# Tuning a nanobody against a DUF3489 domain-containing protein

The surface this nanobody covered runs from a helix onto neighbouring strands and a loop, mixing hydrophobic, polar and positively charged side chains. It belongs to a DUF3489 domain-containing protein from the Cyanobacteriota/Melainabacteria group.

Target: MSDLEESPAEKKPSAAKPPAEKNPADNKVVKLLDKNPLGMTLPEMAGGVRQMKKIRILRPILGEAIRSGLVMPVSQRAGHTVYRLVKYLGPR

Starting nanobody: QVKLEESGGGLVQAGGSLRLSCAASERTFSAIYTAWFRQAPGAEREFVAVISKSGDITYYADSVKGRFTISRDNAKVTVYLQMNNLKREDTAVYFCAVEEDGLLSIASGDYQYWGQGTQVTVSS

Co-folded model of the target and the binder:
């Protein structure tokens, strides 16, 4: 039995909790920027401009943080937008 | 393919107002993130303002904050830039641009589609 029709190990499914609503603050980009209050570019979040896989993975996550109102652009560095958490931007 | 068409530019006295329009040919792209950039002769293209798909998130360059307002009308597939209290340093060609990634970017290199530009000239 080596095909996709092989039975998985039988496990009694536990009653699933209702899906929790996503907490926007649990976003990975939000957590990175919380540790870096002066801001980061997307390549910096990924560990460098050559980290193309990580940049691709982080891009939609950054987009969600922006759509949630938690992250805003603030400046440019090396041709890339610098993002900060809104909570660090002060009264504006 | 997205086509962007700016309009509303012209000659205006300092202290005056203009409203620029950016009409898009495809509803999907005009509903994402749209920005205005400007370029004075001999200068690099400069970020002015950006608006999110919903219109709820905006960001402005410091040089225009409090004087310019970006807004959108999704039914008309149009983004506007209301420019008040215009100054001579606002003289430039104004471009609208759309970015597909939803990053609210202020870097011109992140924008894939650009209009042809509309001239704004502010006289003293």
């Amino acid at each position: 039995m080596s095909d996709l029709e092989e039975s998985p190990a039988e496990k009694k499914p536990s009653a699933a909790k209702p899906p929790a609503e996503k907490n926007p603050a649990d976003n990975k980009v939000v957590k990175l920027l919380d540790k870096n209050p002066l801001g980061m570019t997307l390549p910096e979040m990924a560990g460098g401009v050559r980290q193309m896989k990580k940049i691709r993975i982080l891009r939609p996550i950054l987009g969600e943080a922006i759509r949630s109102g938690l992250v805003m652009p603030v400046s440019q560095r090396a041709g890339h937008t610098v993002y900060r958490l809104v909570k660090y931007l002060g009264p504006r | 393919q997205v086509k962007l068409e700016e309009s509303g530019g012209g000659l205006v006295q300092a202290g005056g107002s203009l409203r620029l329009s950016c009409a898009a040919s495809e509803r999907t792209f005009s509903a994402i993130y749209t920005a205005w950039f400007r370029q004075a002769p001999g200068a690099e293209r400069e970020f002015v303002a950006v608006i999110s798909k919903s219109g709820d998130i905006t960001y402005y360059a410091d040089s225009v904050k409090g004087r310019f307002t970006i807004s959108r009308d999704n039914a008309k597939v149009t983004v506007y830039l209301q420019m008040n209290n215009l100054k001579r340093e606002d003289t430039a060609v104004y471009f609208c641009a759309v970015e597909e990634d939803g990053l609210l970017s202020i870097a011109s290199g992140d924008y894939q589609y650009w209009g042809q530009g509309t001239q704004v000239t502010v006289s003293s």

All structures and binding outcomes here were computed, and none was measured. Numbering is sequential along each chain, rather than by an antibody scheme.

At the start, the binder's CDR3 loop made most of the contacts, with residues 101 to 107 stretching from target R59 to the strands around P73 and T81. In CDR2, I57 lay against target R67, and Y59 against M72 and P73. Each variant was compared with the reference, the best design up to that point.

## L to Y at position 103, L to D at 104, D to F at 110

Predicted affinity decreased sharply. Binder L103 had rested on target R59 and L62, and L104 on I66, M72 and P73, while D110 only grazed T81. No reliable pose remained. Placing a charge on the hydrophobic patch under 104 may have been costly.

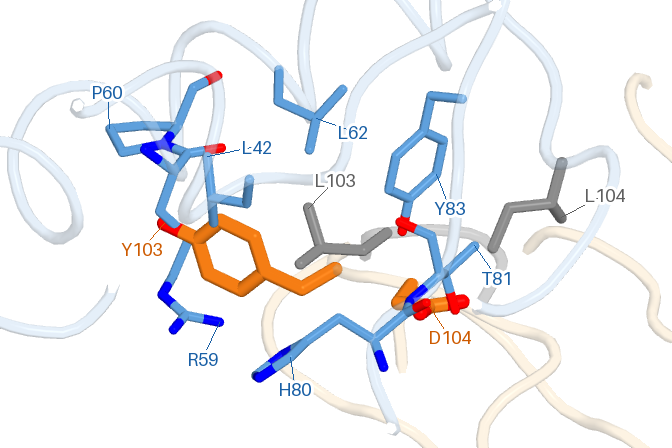
Y103 and D104 overlaid on the reference pose near target R59, L62 and Y83, with old side chains gray, new ones orange and target residues blue. Here and below, any dashes link polar atoms that lie close in one sampled model; a bond that most other predictions lack is treated as absent in the text.

## I to P at position 57, G to K at 102

This pair was predicted to impair binding. Binder I57 had contacted target R67, and G102 had skimmed G63 and I66. The variant could not be placed confidently, perhaps because proline constrained CDR2 or lysine added charge near an arginine-rich helix.

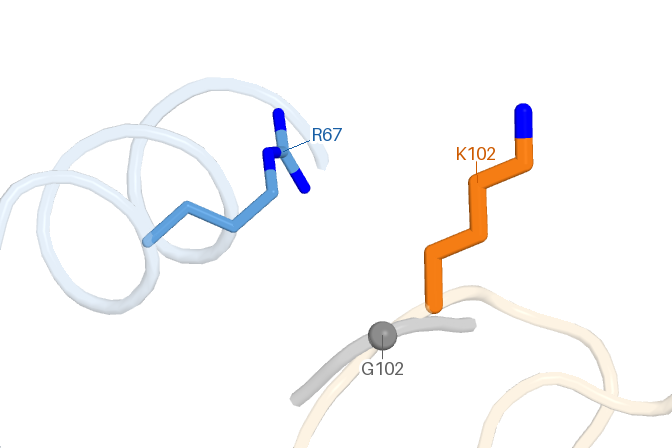
G to K at position 102, with target R67.

## I to L at position 57, L to F at 103

Predicted affinity fell. Both swaps kept hydrophobic side chains where the binder had met target R67, R59 and L62, yet the pose became uncertain, leaving no contacts to explain the loss.

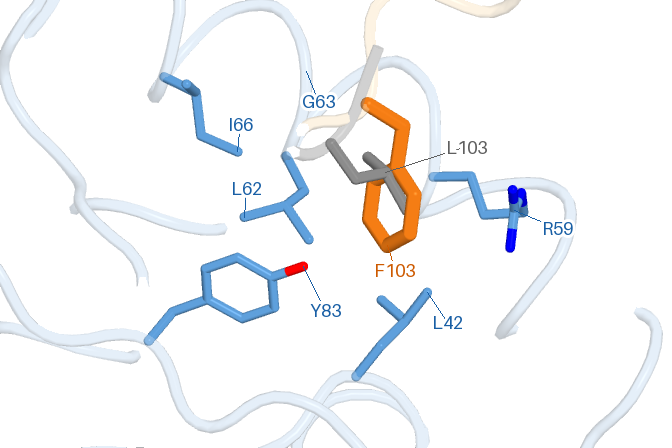
L to F at position 103, with target R59, L62 and Y83.

## I to P at position 32, L to T at 103

These swaps were predicted to improve binding, and both entered the reference. Binder T103 kept leucine's packing on target R59 and L62 and its backbone hydrogen bond to Y83, while its hydroxyl allowed a second bond to Y83. That plausibly helped, although P32 in CDR1, with no steady contact before or after, could have acted indirectly.

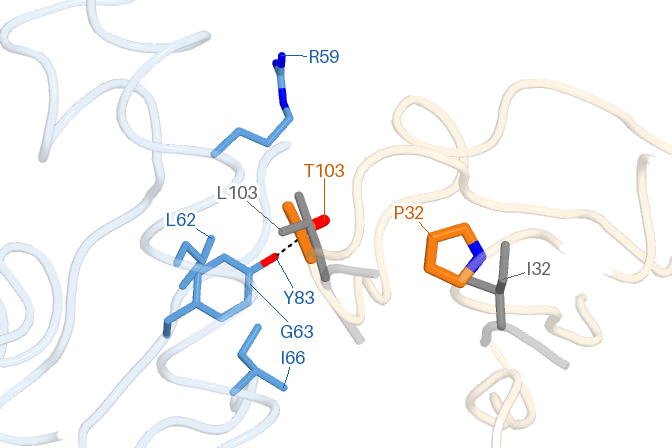
The swaps at 103 and 32, with target R59, L62 and Y83.

## L to G at position 104, A to Y at 107

A large decrease in affinity was predicted, with no dependable pose. Glycine removed the side chain covering target I66 and P73. Tyrosine added bulk where the binder's backbone had hydrogen-bonded to target T81. Either could have unseated CDR3.

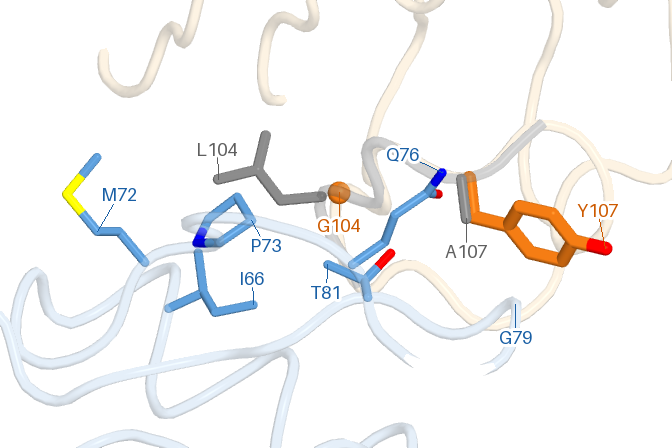
The swaps at 104 and 107, with target I66, P73 and T81.

## Y to N at position 59, L to M at 104

Predicted affinity increased greatly, and both swaps were carried forward. Binder N59 gave up tyrosine's packing on target P73 but still touched M72 and hydrogen-bonded to the P73 backbone. M104 reached M72 as well as I66 and P73. Flexible methionine may have fitted this patch better, though neither swap was tested alone.

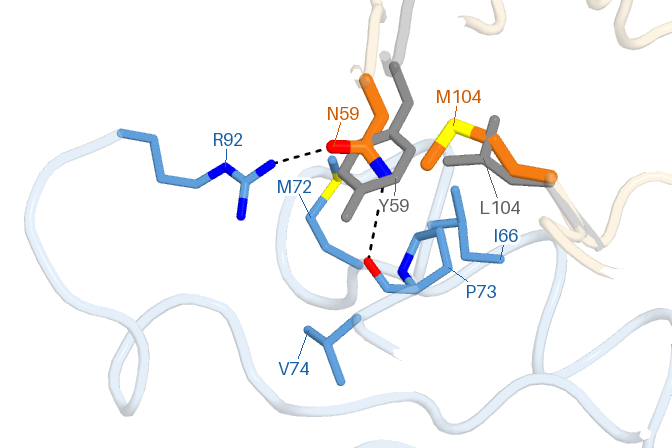
The swaps at 104 and 59, with target I66, M72 and P73.

## I to V at position 106, A to K at 107

This variant was predicted to impair binding severely and had no trustworthy pose. Binder I106 had nestled against target P73, S75, Q76 and T81, with backbone hydrogen bonds to the last two. Shorter valine may have underfilled that site, or lysine may have disturbed the adjacent backbone bond to T81.

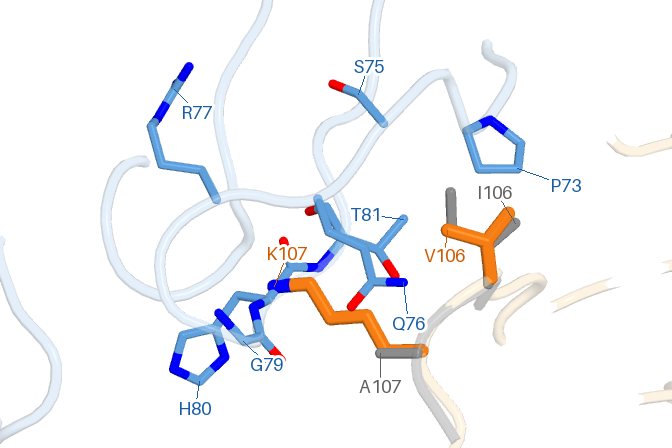
V106 and K107 overlaid on the reference pose near target P73, Q76 and T81.

## I to V at position 57, D to N at 101, A to P at 107

Predicted affinity dropped steeply. Binder residue 57 shifted from target R67 to M72, and N101 largely let go of R59. P107 touched target Q76 and H80 but, having no backbone NH, lacked alanine's bond to T81. Bonds from binder T103 to Y83, S105 to T81 and I106 to Q76 also vanished, suggesting a disturbance along the loop.

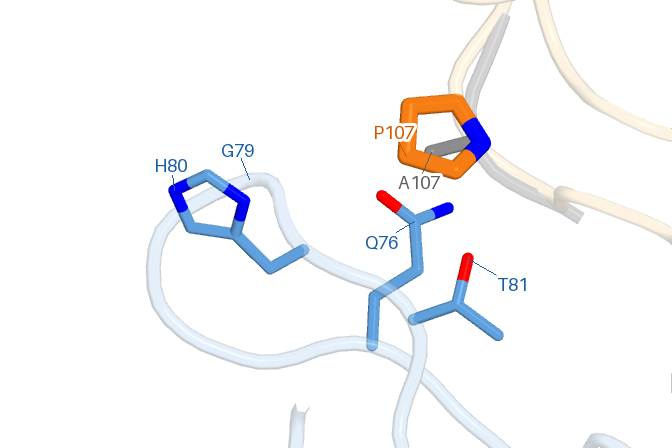
A to P at position 107, with target Q76, H80 and T81.

## Y to I at position 33, T to N at 103

The pair was predicted to impair binding greatly. Binder residue 33 lost its faint contact with target I66 and R67. N103 bonded to the G63 backbone but gave up R59 packing and the second bond to Y83. Binder N59 and M104 both left target M72, and N59 lost its bond to P73. New packing by D101 and A107 apparently did not compensate.

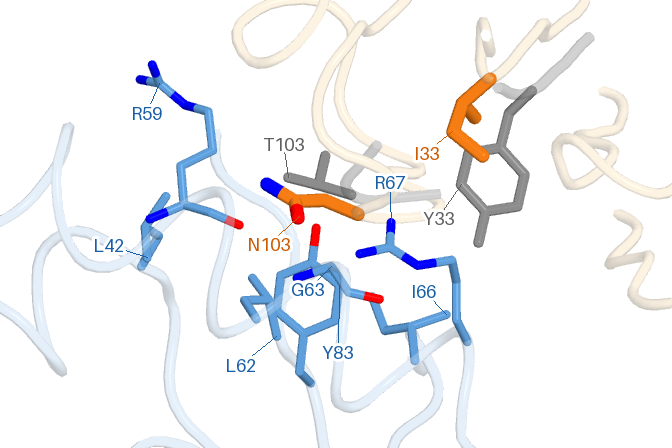
The swaps at 103 and 33, with target L62, G63 and Y83.

## I to L at position 57, D to R at 101, S to L at 108

Predicted affinity increased, and the reference took all three swaps. Binder residue 57 moved from target R67 to I66, a more hydrophobic partner, which may have helped. R101 still packed on target R59, now pairing like charges, and position 108 remained without steady contact. The contacts only partly explain the gain.

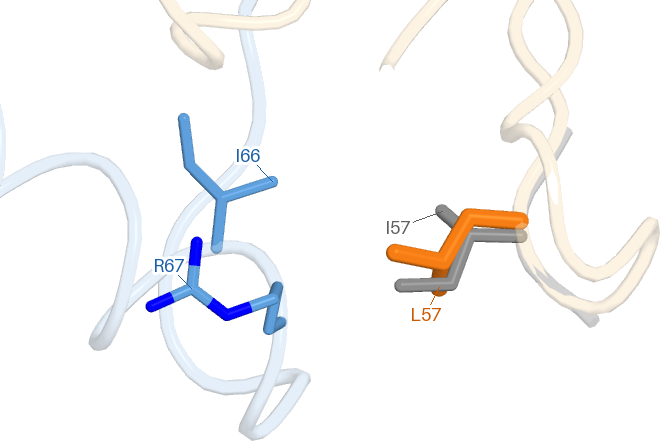
I to L at position 57, with target I66 and R67.

## T to Y at position 103, S to G at 105

These swaps were predicted to impair binding heavily. Binder Y103 preserved the packing on target R59 and L62 but only the backbone bond to Y83. G105 lost serine's hydrogen bond to target T81. Although binder D110 gained a bond to T81, the two small hydroxyl side chains seemed hard to replace.

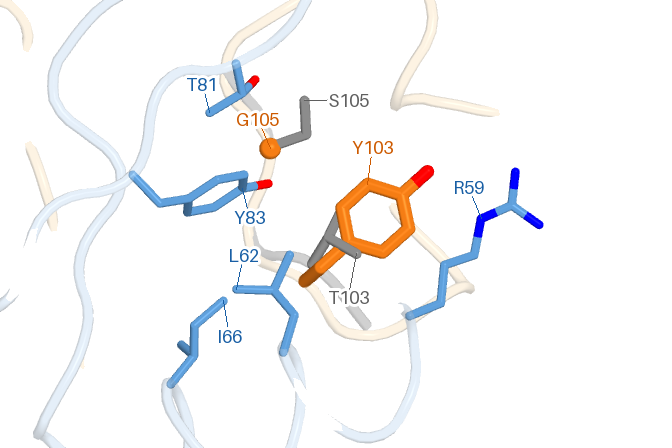
The swaps at 103 and 105, with target L62, T81 and Y83.

## N to R at position 59, M to N at 104, I to V at 106

Predicted affinity decreased markedly, and no convincing pose emerged. All three binder positions had touched target P73. Polar asparagine at 104 and shorter valine at 106 probably covered it less well, while arginine may not have reproduced the backbone bond made by binder N59.

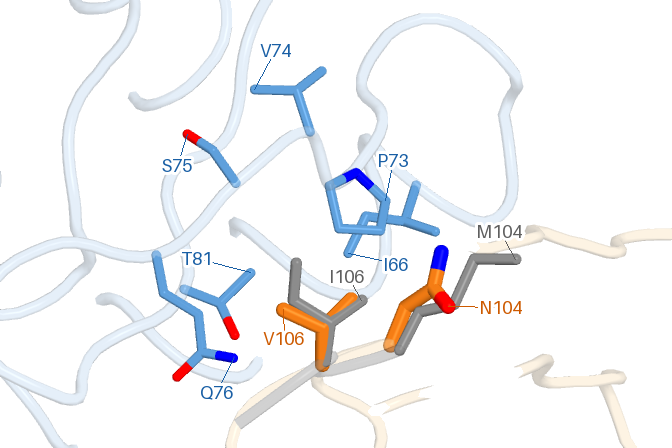
V106 and N104 overlaid on the reference pose near target I66, P73 and T81.

## T to V at position 103, I to Q at 106

A steep fall in affinity was predicted, again without a reliable pose. Valine has threonine's shape but no hydroxyl to offer target Y83. Glutamine put a polar group where isoleucine had packed against target P73 and its neighbours. Their separate effects were unresolved.

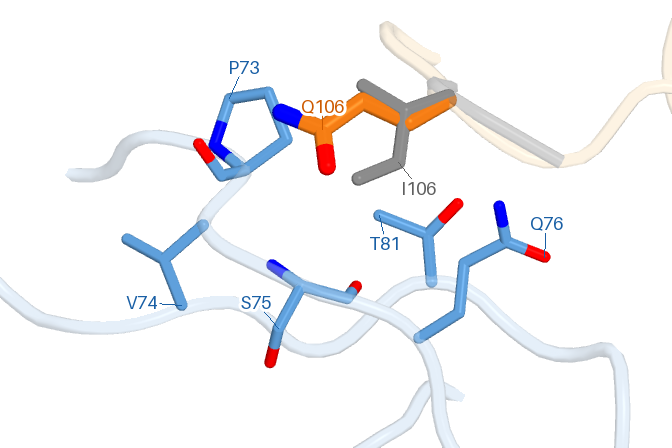
Q106 overlaid on the reference pose near target P73, Q76 and T81.

## N to S at position 59, G to A at 102

Predicted affinity was essentially unchanged, and the reference stayed. Binder S59 only brushed target M72 and P73, losing the hydrogen bond, while A102 grazed G63 much as glycine had. The bond from position 59 therefore appeared dispensable here.

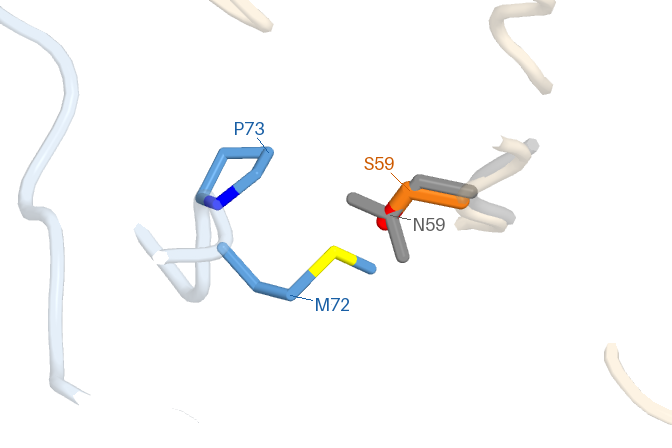
N to S at position 59, with target M72 and P73.

## Y to F at position 33, L to F at 57, N to L at 59

This combination was predicted to impair binding. Binder F33 stayed peripheral, F57 left target I66 for R67 and G69, and L59 traded M72 contact and its hydrogen bond for packing on P73. Extra hydrophobicity apparently did not offset the rearrangement.

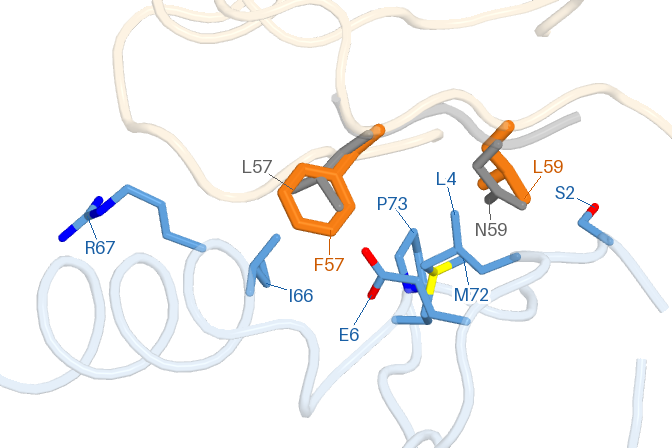
The swaps at 57 and 59, with target I66, R67, M72 and P73.

## L to I at position 57, G to M at 102

Predicted affinity decreased substantially. Binder residue 57 returned from target I66 to R67, and M102, despite its size, only skimmed G63 and I66. Neighbouring T103 lost a bond to target Y83, so methionine may have nudged the loop.

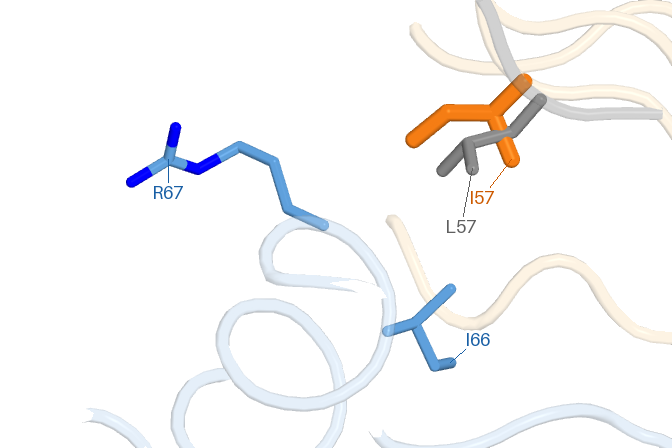
L to I at position 57, with target I66 and R67.

## S to N at position 105, I to Y at 106

The swaps were predicted to impair binding strongly, leaving the pose unresolved. Both enlarged binder residues that had hydrogen-bonded to target T81, possibly crowding CDR3 off the strand.

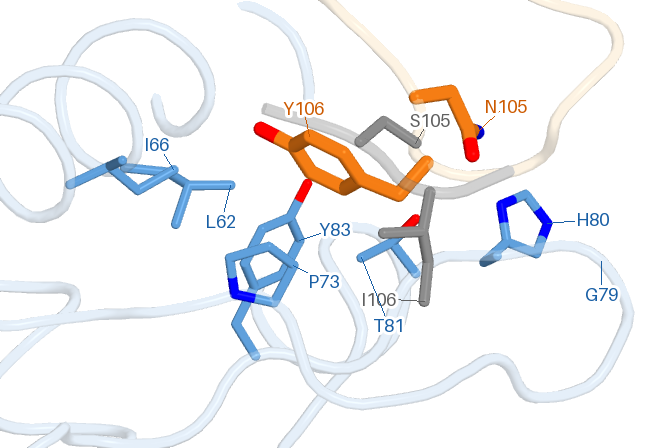
Y106 and N105 overlaid on the reference pose near target P73, T81 and Y83.

## What this target wants from a binder

The best design carried P32, L57, N59, R101, T103, M104 and L108. It had a confidently modelled interface and far higher predicted affinity than the start.

Final nanobody: QVKLEESGGGLVQAGGSLRLSCAASERTFSAPYTAWFRQAPGAEREFVAVISKSGDLTNYADSVKGRFTISRDNAKVTVYLQMNNLKREDTAVYFCAVEERGTMSIALGDYQYWGQGTQVTVSS

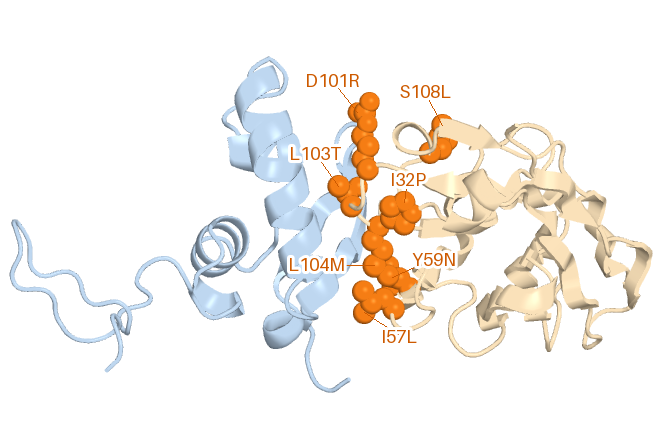
The final complex, with the target pale blue, the binder pale orange and changed side chains as orange spheres.

Binder positions 103 to 107 carried the interface. The predictions favor threonine at 103 to bond with target Y83, a flexible hydrophobic residue such as methionine at 104 over I66 and P73, and serine at 105 for T81. They favor keeping isoleucine at 106 and alanine at 107, whose backbones bonded to the target's strands. In CDR2, they lean toward leucine at 57 against target I66 and a small polar residue at 59. An acidic partner for target R59 did not appear necessary.

The predictions argue against polar residues or glycine at 104, any tested replacement at 105 or 106, bulk or proline at 107, and long side chains at 102. Because every variant combined swaps, each of these preferences remains an inference.